# Nanobody substitutions against a DUF2147 domain-containing protein

The target is a DUF2147 domain-containing protein from Bacteroidota.

Target sequence: MRLLSILILSLTCLLKPAYGPDTDTPANRICGKWESSEKNLVVEVYPYKNTFRAKMIRFTGGVSKAQPMESITDKKNPDPALRNRKVLGMDVVENLVYNPKSDSWENGRIYEIQSGKTWSAAAYLENENTLKVKGYWKVKLLGKTMTFHRL

Starting nanobody, numbered sequentially along the chain: QVQLVESGGGLVQTGGSLRLSCAASGRTSSLPGYGWFRQAPGKEREFVSSIRVSDGSTFYANSVKGRFTISRDNAKNTVYLQMNSLKAEDTAVYYCAAANFFVFDVEDPDSYNYWGQGTQVTVSS

Predicted complex (target, then binder):
């Protein structure tokens, strides 16, 4: 009787999302909407299988009256079949995997729209509202870091 | 709808100095980065320097490190290239460039979306 009561209590505690949205794991802290420090783009970081991705949800680059945001395409993509895809809603970071030892998201890829190049990507939270995303080639120390602020 | 206009080029003797300006107009308030490139006759366009708007980070080609300084005036939307200790091999048309998005490969001209018409720099002995 006492063992069954403890088991039931433990199971109900594990199943209750009592603390707000789906960010109750350390890895899910990266999720949400993030604005670049230049305020030229907003991305949404979301879970995808056992990884995290980021998609374009707002940007000012290349936008004009003649070329509204919704019409801008991925013209520089090395794959000709992808060149007509819209930049709005496109994944620009993929395969970020949380590493609890370093408290960082590693092994990702970041796509540079302007050149069609792909870089290795890693990310960490400087604090709960500041995300650092590094794009690099071979060695992280030689990489370049974008700064984002939580919306 | 970003326009870049370079100025400040001219003829200068070896060892001399010039300051190039790049005036940016249009939708410039959110551009993340600017660069200077140059092209000598018969050569490909090459990277000179760049500046990142968010943190002021600067990057230089090895051939100009210690002699050239890139800077930016936020209020004027103007990027500068101070060129000191000029050499004959610095003779080129200098172009200002700007990017729509963050630039990881600052040396690649294909990472930049907007280009000025260029300004001639001629270094004579």
């Amino acid at each position: 009787m006492r063992l069954l009561s403890i088991l039931i209590l433990s199971l109900t505690c594990l199943l209750k999302p009592a603390y707000g949205p789906d960010t109750d794991t350390p890895a899910n802290r990266i999720c949400g909407k993030w604005e670049s420090s230049e305020k030229n783009l907003v991305v949404e970081v979301y879970p995808y299988k056992n990884t995290f991705r980021a998609k374009m949800i707002r940007f000012t680059g290349g936008v004009s009256k003649a070329q509204p945001m919704e019409s801008i395409t991925d013209k520089k993509n090395p794959d000709p079949a992808l060149r007509n895809r819209k930049v709005l809603g496109m994944d620009v970071v993929e395969n970020l995997v949380y590493n609890p030892k370093s408290d960082s998201w590693e092994n990702g890829r970041i796509y540079e729209i302007q050149s069609g190049k792909t870089w290795s990507a890693a990310a960490y939270l400087e604090n709960e509202n500041t995300l650092k995303v590094k794009g690099y080639w071979k060695v992280k120390l030689l990489g370049k870091t974008m700064t984002f602020h939580r919306l | 709808q970003v326009q870049l206009v370079e100025s400040g080029g001219g003829l200068v003797q070896t060892g001399g100095s010039l300051r190039l300006s790049c005036a940016a107009s249009g939708r410039t308030s959110s551009l993340p980065g600017y660069g200077w490139f140059r092209q000598a006759p018969g050569k490909e366009r090459e990277f000179v320097s760049s500046i990142r708007v968010s943190d002021g980070s600067t990057f230089y080609a090895n051939s100009v490190k210690g002699r050239f300084t890139i800077s930016r005036d936020n209020a004027k939307n103007t990027v500068y290239l101070q060129m000191n200790s000029l050499k004959a091999e610095d003779t080129a048309v200098y172009y200002c460039a700007a990017a729509n998005f963050f630039v990881f490969d600052v040396e690649d001209p294909d990472s930049y979306n907007y280009w000025g018409q260029g300004t001639q720099v001629t270094v004579s002995s």

Every structure and every effect on binding described here comes from computation, not from experiment.

## CDR1 and the flanks of CDR3

The first mutant changes P to F at position 32 in CDR1, together with A to I at position 99 and S to L at position 111 in CDR3. In the starting design, P32 rests against target E38, A99 grazes target Q114, and the backbone of S111 hydrogen-bonds to that same glutamine. The mutant is predicted to behave as a severely compromised binder, so the starting design remains the incumbent, the best design so far. No reliable bound arrangement emerges. All three replacements are larger and may crowd the loops, but their effects cannot be separated.

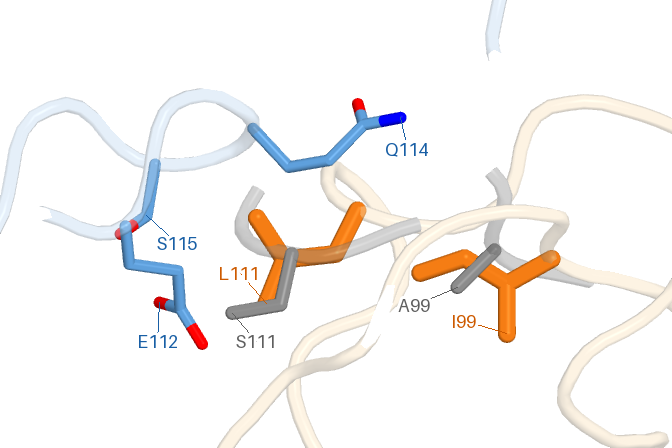
Close-up of S to L at position 111 and A to I at position 99 near target E112, Q114 and S115, with old side chains gray, new ones orange and target residues blue. Throughout, dashed lines are the polar contacts of just the one model drawn; some don't hold up in repeat predictions, and the text doesn't count them.

The next mutant pairs P to L at position 32, the residue lying against target E38, with Y to Q at position 114, a CDR3 tyrosine that brushes target G62. Compared with the incumbent, it is predicted to bind far more weakly. Its placement on the target is uncertain. Losing the proline could loosen CDR1, and the tyrosine could support CDR3 in ways its faint target contact does not reveal.

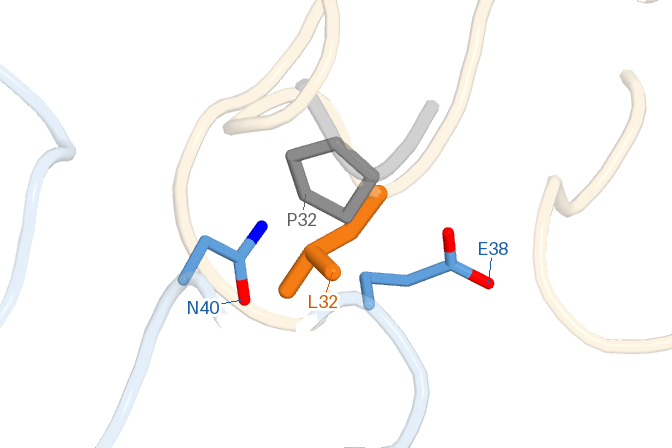
P to L at position 32, shown with target E38 and N40.

P to L at position 32 appears again, now with R to K at position 27 in CDR1 and N to L at position 113 in CDR3. Whereas P32 packs against target E38, R27 only skims target V63 and S64, and N113 skims target Q114. With these substitutions the modelled complex weakens sharply, again without a dependable pose. The three mutants so far all remove P32, which casts suspicion on that change, although none isolates it.

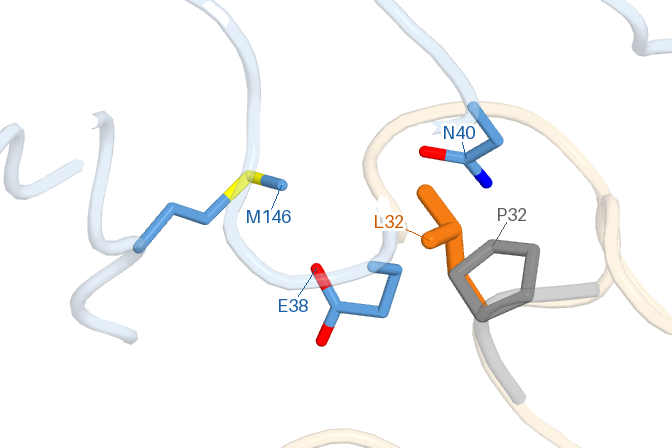
P to L at position 32, shown with target E38, N40 and M146.

## The core of CDR3

A single substitution, N to G at position 100, alters a well-connected CDR3 residue. The backbone of N100 hydrogen-bonds to target N40 and Q114, and the residue also lies against target G61 and bonds to the backbone of target G62. If this substitution is applied, binding is expected to fall steeply. The mutant cannot be placed with confidence. Glycine still has the backbone groups needed for hydrogen bonding, so a plausible cause is its flexibility, which makes it costlier to hold those groups in position.

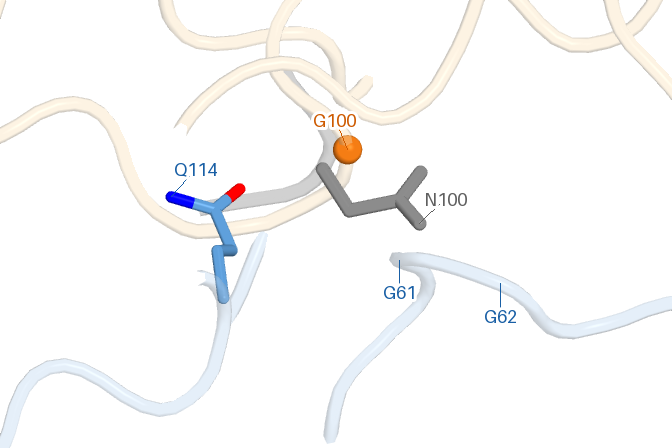
N to G at position 100, with the mutant laid onto the earlier design's pose beside target G61, G62 and Q114.

Further along CDR3, the next mutant changes F to P at position 104. The phenylalanine covers target I110, E112, W119, G135 and M146, largely a nonpolar strand surface, and its backbone hydrogen-bonds to target E112. The model suggests that this substitution greatly hinders recognition of the target, and it yields no trustworthy complex. Proline lacks an amide hydrogen and restricts the backbone, so it probably disrupts the pairing with target E112 and the local shape of the loop.

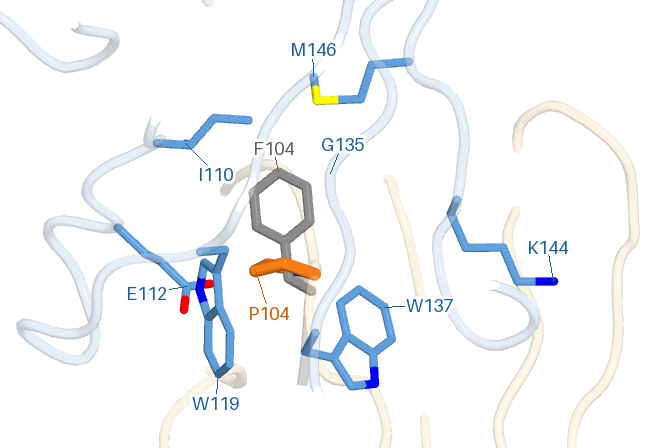
F to P at position 104, shown with target I110, E112, W119, G135, W137, K144 and M146.

Another mutant combines R to L at position 27, S to G at position 30 and F to W at position 101. In CDR1, R27 lightly touches target V63 and S64, and S30 sits against target N40. In CDR3, F101 nestles among target M56, F59, G61, I113 and Q114, with a backbone hydrogen bond to the last. Introduced into the incumbent, the set produces a large predicted loss in binding.

W101 keeps those neighbors and reaches target L41, but loses the backbone bond. L27 makes no lasting contact, and G30 only grazes target E38 and N40. Binder S29 gains a hydrogen bond to target T60, while binder N100 loses its bond to target G62. The larger ring may displace CDR3, though the CDR1 changes could also be responsible.

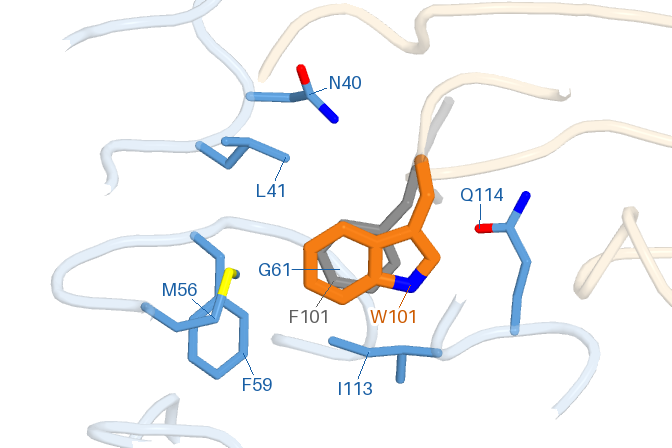
F to W at position 101, shown with target N40, L41, M56, F59, G61, I113 and Q114.

## CDR2 and its neighboring loops

The next mutant carries R to Y at position 52 in CDR2, N to A at position 100 and S to A at position 111. R52 makes only marginal contact with target K144. N100 engages target N40, G61, G62 and Q114, and S111 bonds through its backbone to target Q114. This mutant is predicted to behave as an improved binder and becomes the incumbent, carrying all three substitutions forward.

Y52 packs against target G143 and K144, plausibly a better match than a positive arginine beside a lysine. Both alanines preserve the hydrogen bonds made by their backbones, and A100 still rests on target G61, although the bond to target G62 disappears. No single substitution can be credited. Still, the asparagine side chain is dispensable in this setting, which supports flexibility as the explanation for the glycine result.

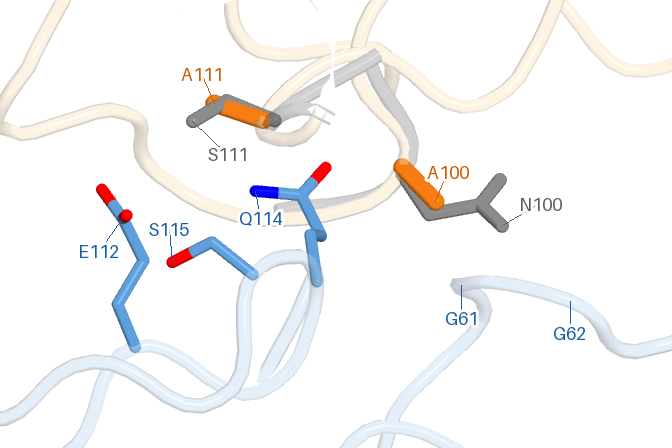
N to A at position 100 and S to A at position 111, shown with target G61, G62, E112, Q114 and S115.

On this background, a mutant changes F to I at position 59 in CDR2, F to I at position 101 and D to E at position 105. Binder F59 now lies against target G143, and F101 occupies its site among target M56, F59, G61, I113 and Q114. D105 forms a salt bridge with target K117 and touches target W119. Set against the incumbent, the mutant is computed to bind much more weakly, with no well-defined pose. A branched isoleucine may fill the F101 site poorly, and the longer glutamate may misplace its charge, but the cause is unresolved.

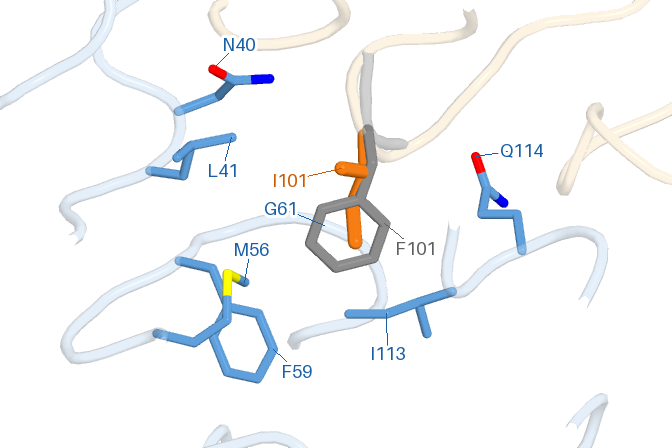
F to I at position 101, shown with target N40, L41, M56, F59, G61, I113 and Q114.

Three CDR3 substitutions follow together: F to L at position 101, F to Y at position 102 and D to W at position 108. F101 sits in the site just described. F102 packs against target K144 and M146 and makes a backbone hydrogen bond to target Q114, while D108 forms another salt bridge with target K117. Owing to these changes, the predicted complex weakens drastically and has no convincing geometry. The mutant gives up an aromatic ring, adds a hydroxyl at a packed position and trades a charge pair for bulk, any of which could be costly.

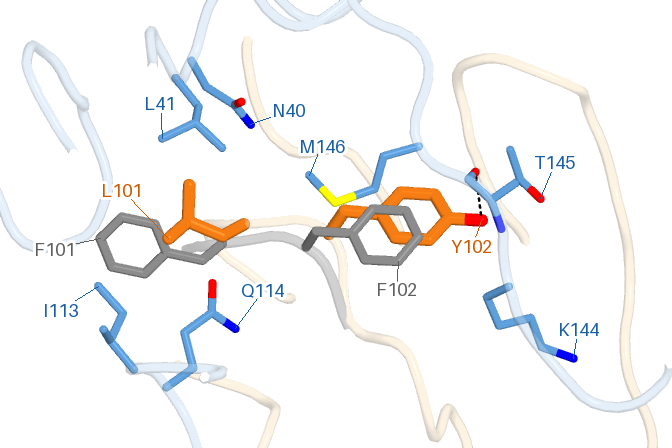
F to L at position 101 and F to Y at position 102, shown with target N40, L41, I113, Q114, K144, T145 and M146.

The next mutant joins S to T at position 29 in CDR1 with F to D at position 59 in CDR2. S29 scarcely reaches target E38, and binder F59 rests on target G143. When both are applied, predicted binding goes up, and this mutant becomes the incumbent.

T29 hydrogen-bonds to the backbone of target E38 and K39 and packs against the latter. D59 forms a salt bridge with target K144. Nearby, binder S30 shifts from target N40 to E38, binder Y52 reaches target M146, and binder S54 exchanges its packing on target E38 for a bond to the backbone of target T145. F101 loses its backbone bond to target Q114. Charge complementarity is an attractive explanation, but either substitution may contribute.

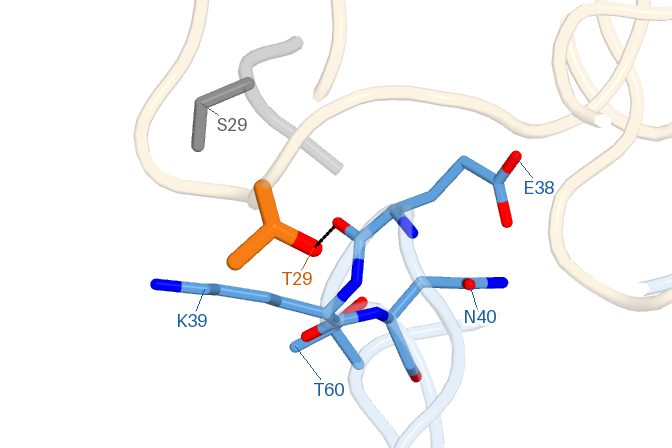
S to T at position 29, shown with target E38, K39, N40 and T60.

## The rim and the nonpolar strand surface

At the rim, the next mutant changes D to S at position 110, a CDR3 residue that just brushes target Q114 and S115. The model suggests that this substitution has essentially no effect on recognition, and the incumbent keeps its aspartate. The serine makes the same faint contacts. With no salt bridge to the target at stake, the charge seems to matter little here.

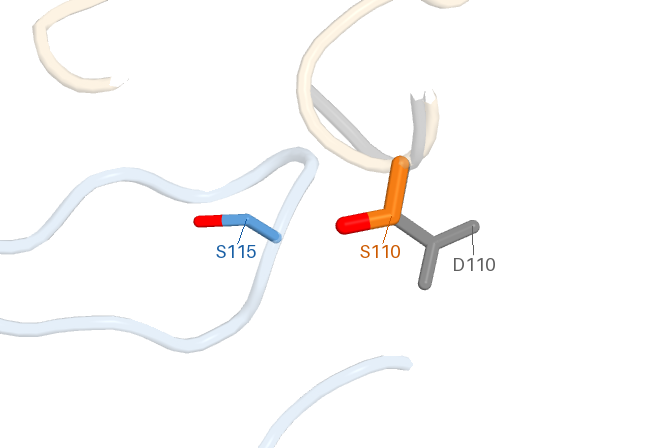
D to S at position 110, shown with target S115.

The following mutant changes only F to L at position 102. In the current incumbent, this ring has settled among target L41, V92, I110, Y111, E112 and M146. Placed in that design, the substitution brings a large loss in computed binding and is not kept. Leucine retains only the contact with target M146. Hydrophobicity alone appears insufficient, and the site probably needs the reach and flat face of phenylalanine.

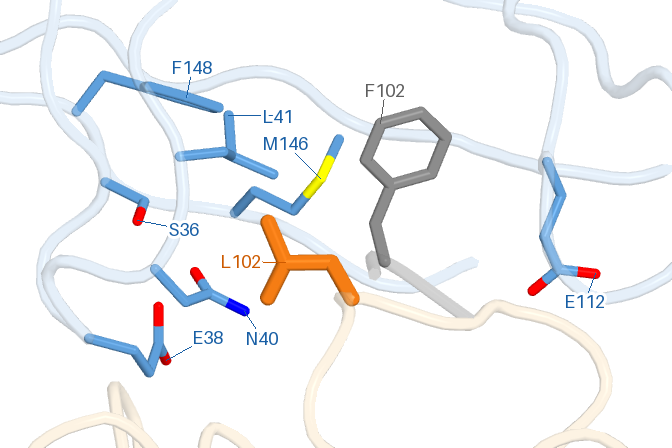
F to L at position 102, shown with target S36, E38, N40, L41, E112, M146 and F148.

Another mutant combines P to Y at position 32 with D to F at position 59, restoring the original CDR2 residue there. P32 lies against target E38, and D59 pairs with target K144. The mutant is modelled as a badly compromised binder.

Y32 keeps the contact with target E38 and adds packing and a hydrogen bond to target N40, while binder F59 merely packs against target K144. Binder S30 moves from target E38 toward N40 and T60, and binder S54 regains target E38. Binder T29 and Y52 lose their packing on target K39 and M146, respectively. The lost salt bridge and a rearranged CDR1 may each outweigh the added contacts.

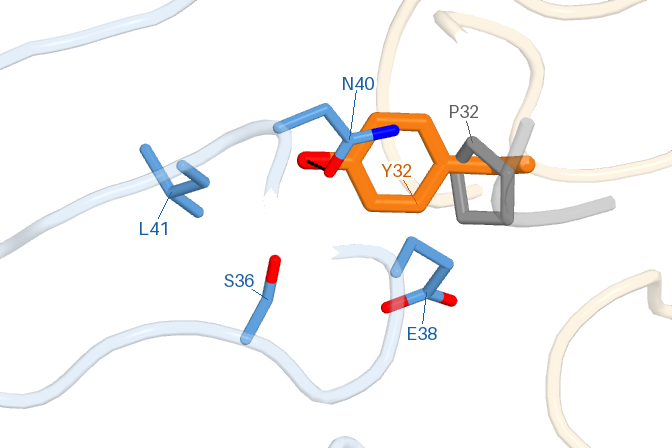
P to Y at position 32, shown with target S36, E38, N40 and L41.

The next mutant changes F to V at position 102, the ring surrounded by target L41, V92, I110, Y111, E112 and M146. Relative to the incumbent, it is expected to bind far less tightly. Valine packs only against target M146, though its backbone bonds to target Q114 and binder Y52 picks up target T145. Binder D105 loses a backbone bond to target E112, and binder T29 no longer packs on target K39. As with leucine, a smaller side chain seems to leave the site underfilled.

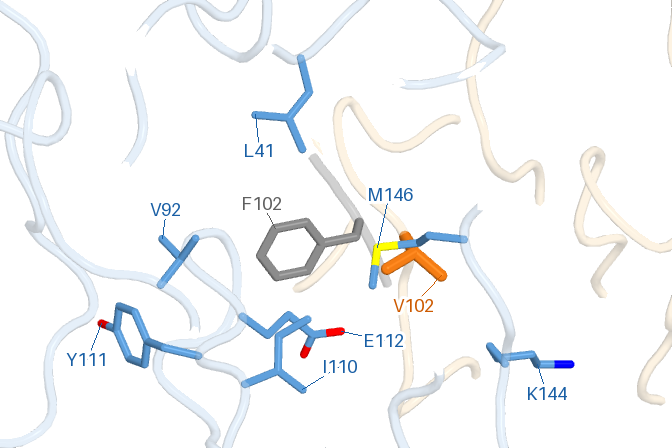
F to V at position 102, shown with target L41, V92, I110, Y111, E112, K144 and M146.

Two residues along, a mutant changes F to I at position 104. Here the phenylalanine contacts target I110, W119, G135, K144 and M146, with its backbone bonded to target E112. Owing to this substitution, the modelled complex strengthens, and the mutant replaces the incumbent.

Unlike proline, isoleucine preserves the backbone hydrogen bond. It packs against target W119, G135 and now W137, while binder V106 gains contact with target K144. Binder T29 and S30 lose packing on target K39 and E38, respectively, and binder S54 loses its bond to target T145. Since the gain comes despite these losses, fit is the likely reason: a branched side chain may sit better between the two tryptophans and favor an extended backbone.

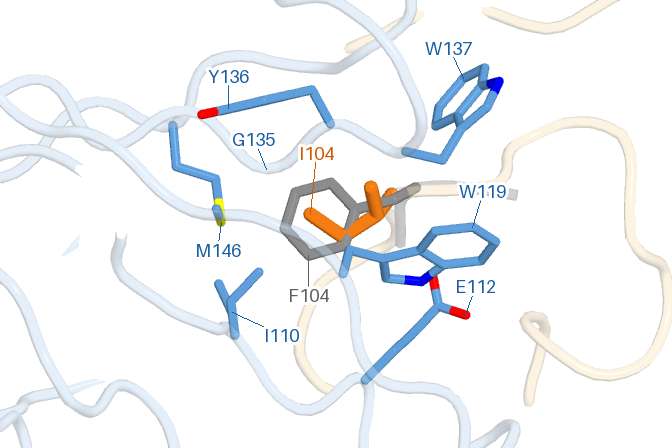
F to I at position 104, shown with target I110, E112, W119, G135, Y136, W137 and M146.

## What the target asks of a binder

The best design overall carries T29, Y52, D59, A100, I104 and A111. It is predicted to bind far better than the starting nanobody, with a confidently modelled interface.

Its sequence: QVQLVESGGGLVQTGGSLRLSCAASGRTTSLPGYGWFRQAPGKEREFVSSIYVSDGSTDYANSVKGRFTISRDNAKNTVYLQMNSLKAEDTAVYYCAAAAFFVIDVEDPDAYNYWGQGTQVTVSS

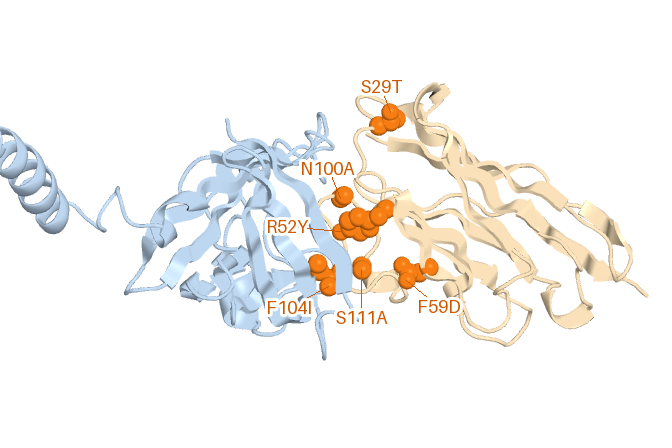
The whole final complex, with the target pale blue, the binder pale orange and side chains that differ from the start as orange spheres.

The predictions favor an interface carried by three nonpolar CDR3 residues. Binder F101 fits against target M56, F59, G61 and I113, and every alternative tried loses ground, though always alongside other substitutions. Binder F102 covers target I110, Y111, E112 and M146, and single substitutions show that smaller aliphatic residues serve poorly there. At binder position 104, isoleucine is preferred to phenylalanine against target W119, G135 and W137.

Backbone hydrogen bonds hold this segment in place, from binder positions 100 and 101 to target N40 and from 104 and 105 to target E112. Alanine suffices at position 100, but the predictions argue against glycine there and against proline at 104.

Around this core, the favored design meets target lysines with acids: D105 and D108 pair with target K117, even though D108 lies near the like-charged target E112, and D59 pairs with target K144. Binder Y52 packs against target K144 and M146. Binder position 110 tolerates serine, whereas P32, against target E38, is best retained, since every mutant with a bulkier residue there is predicted to bind much more weakly, although none changes it alone.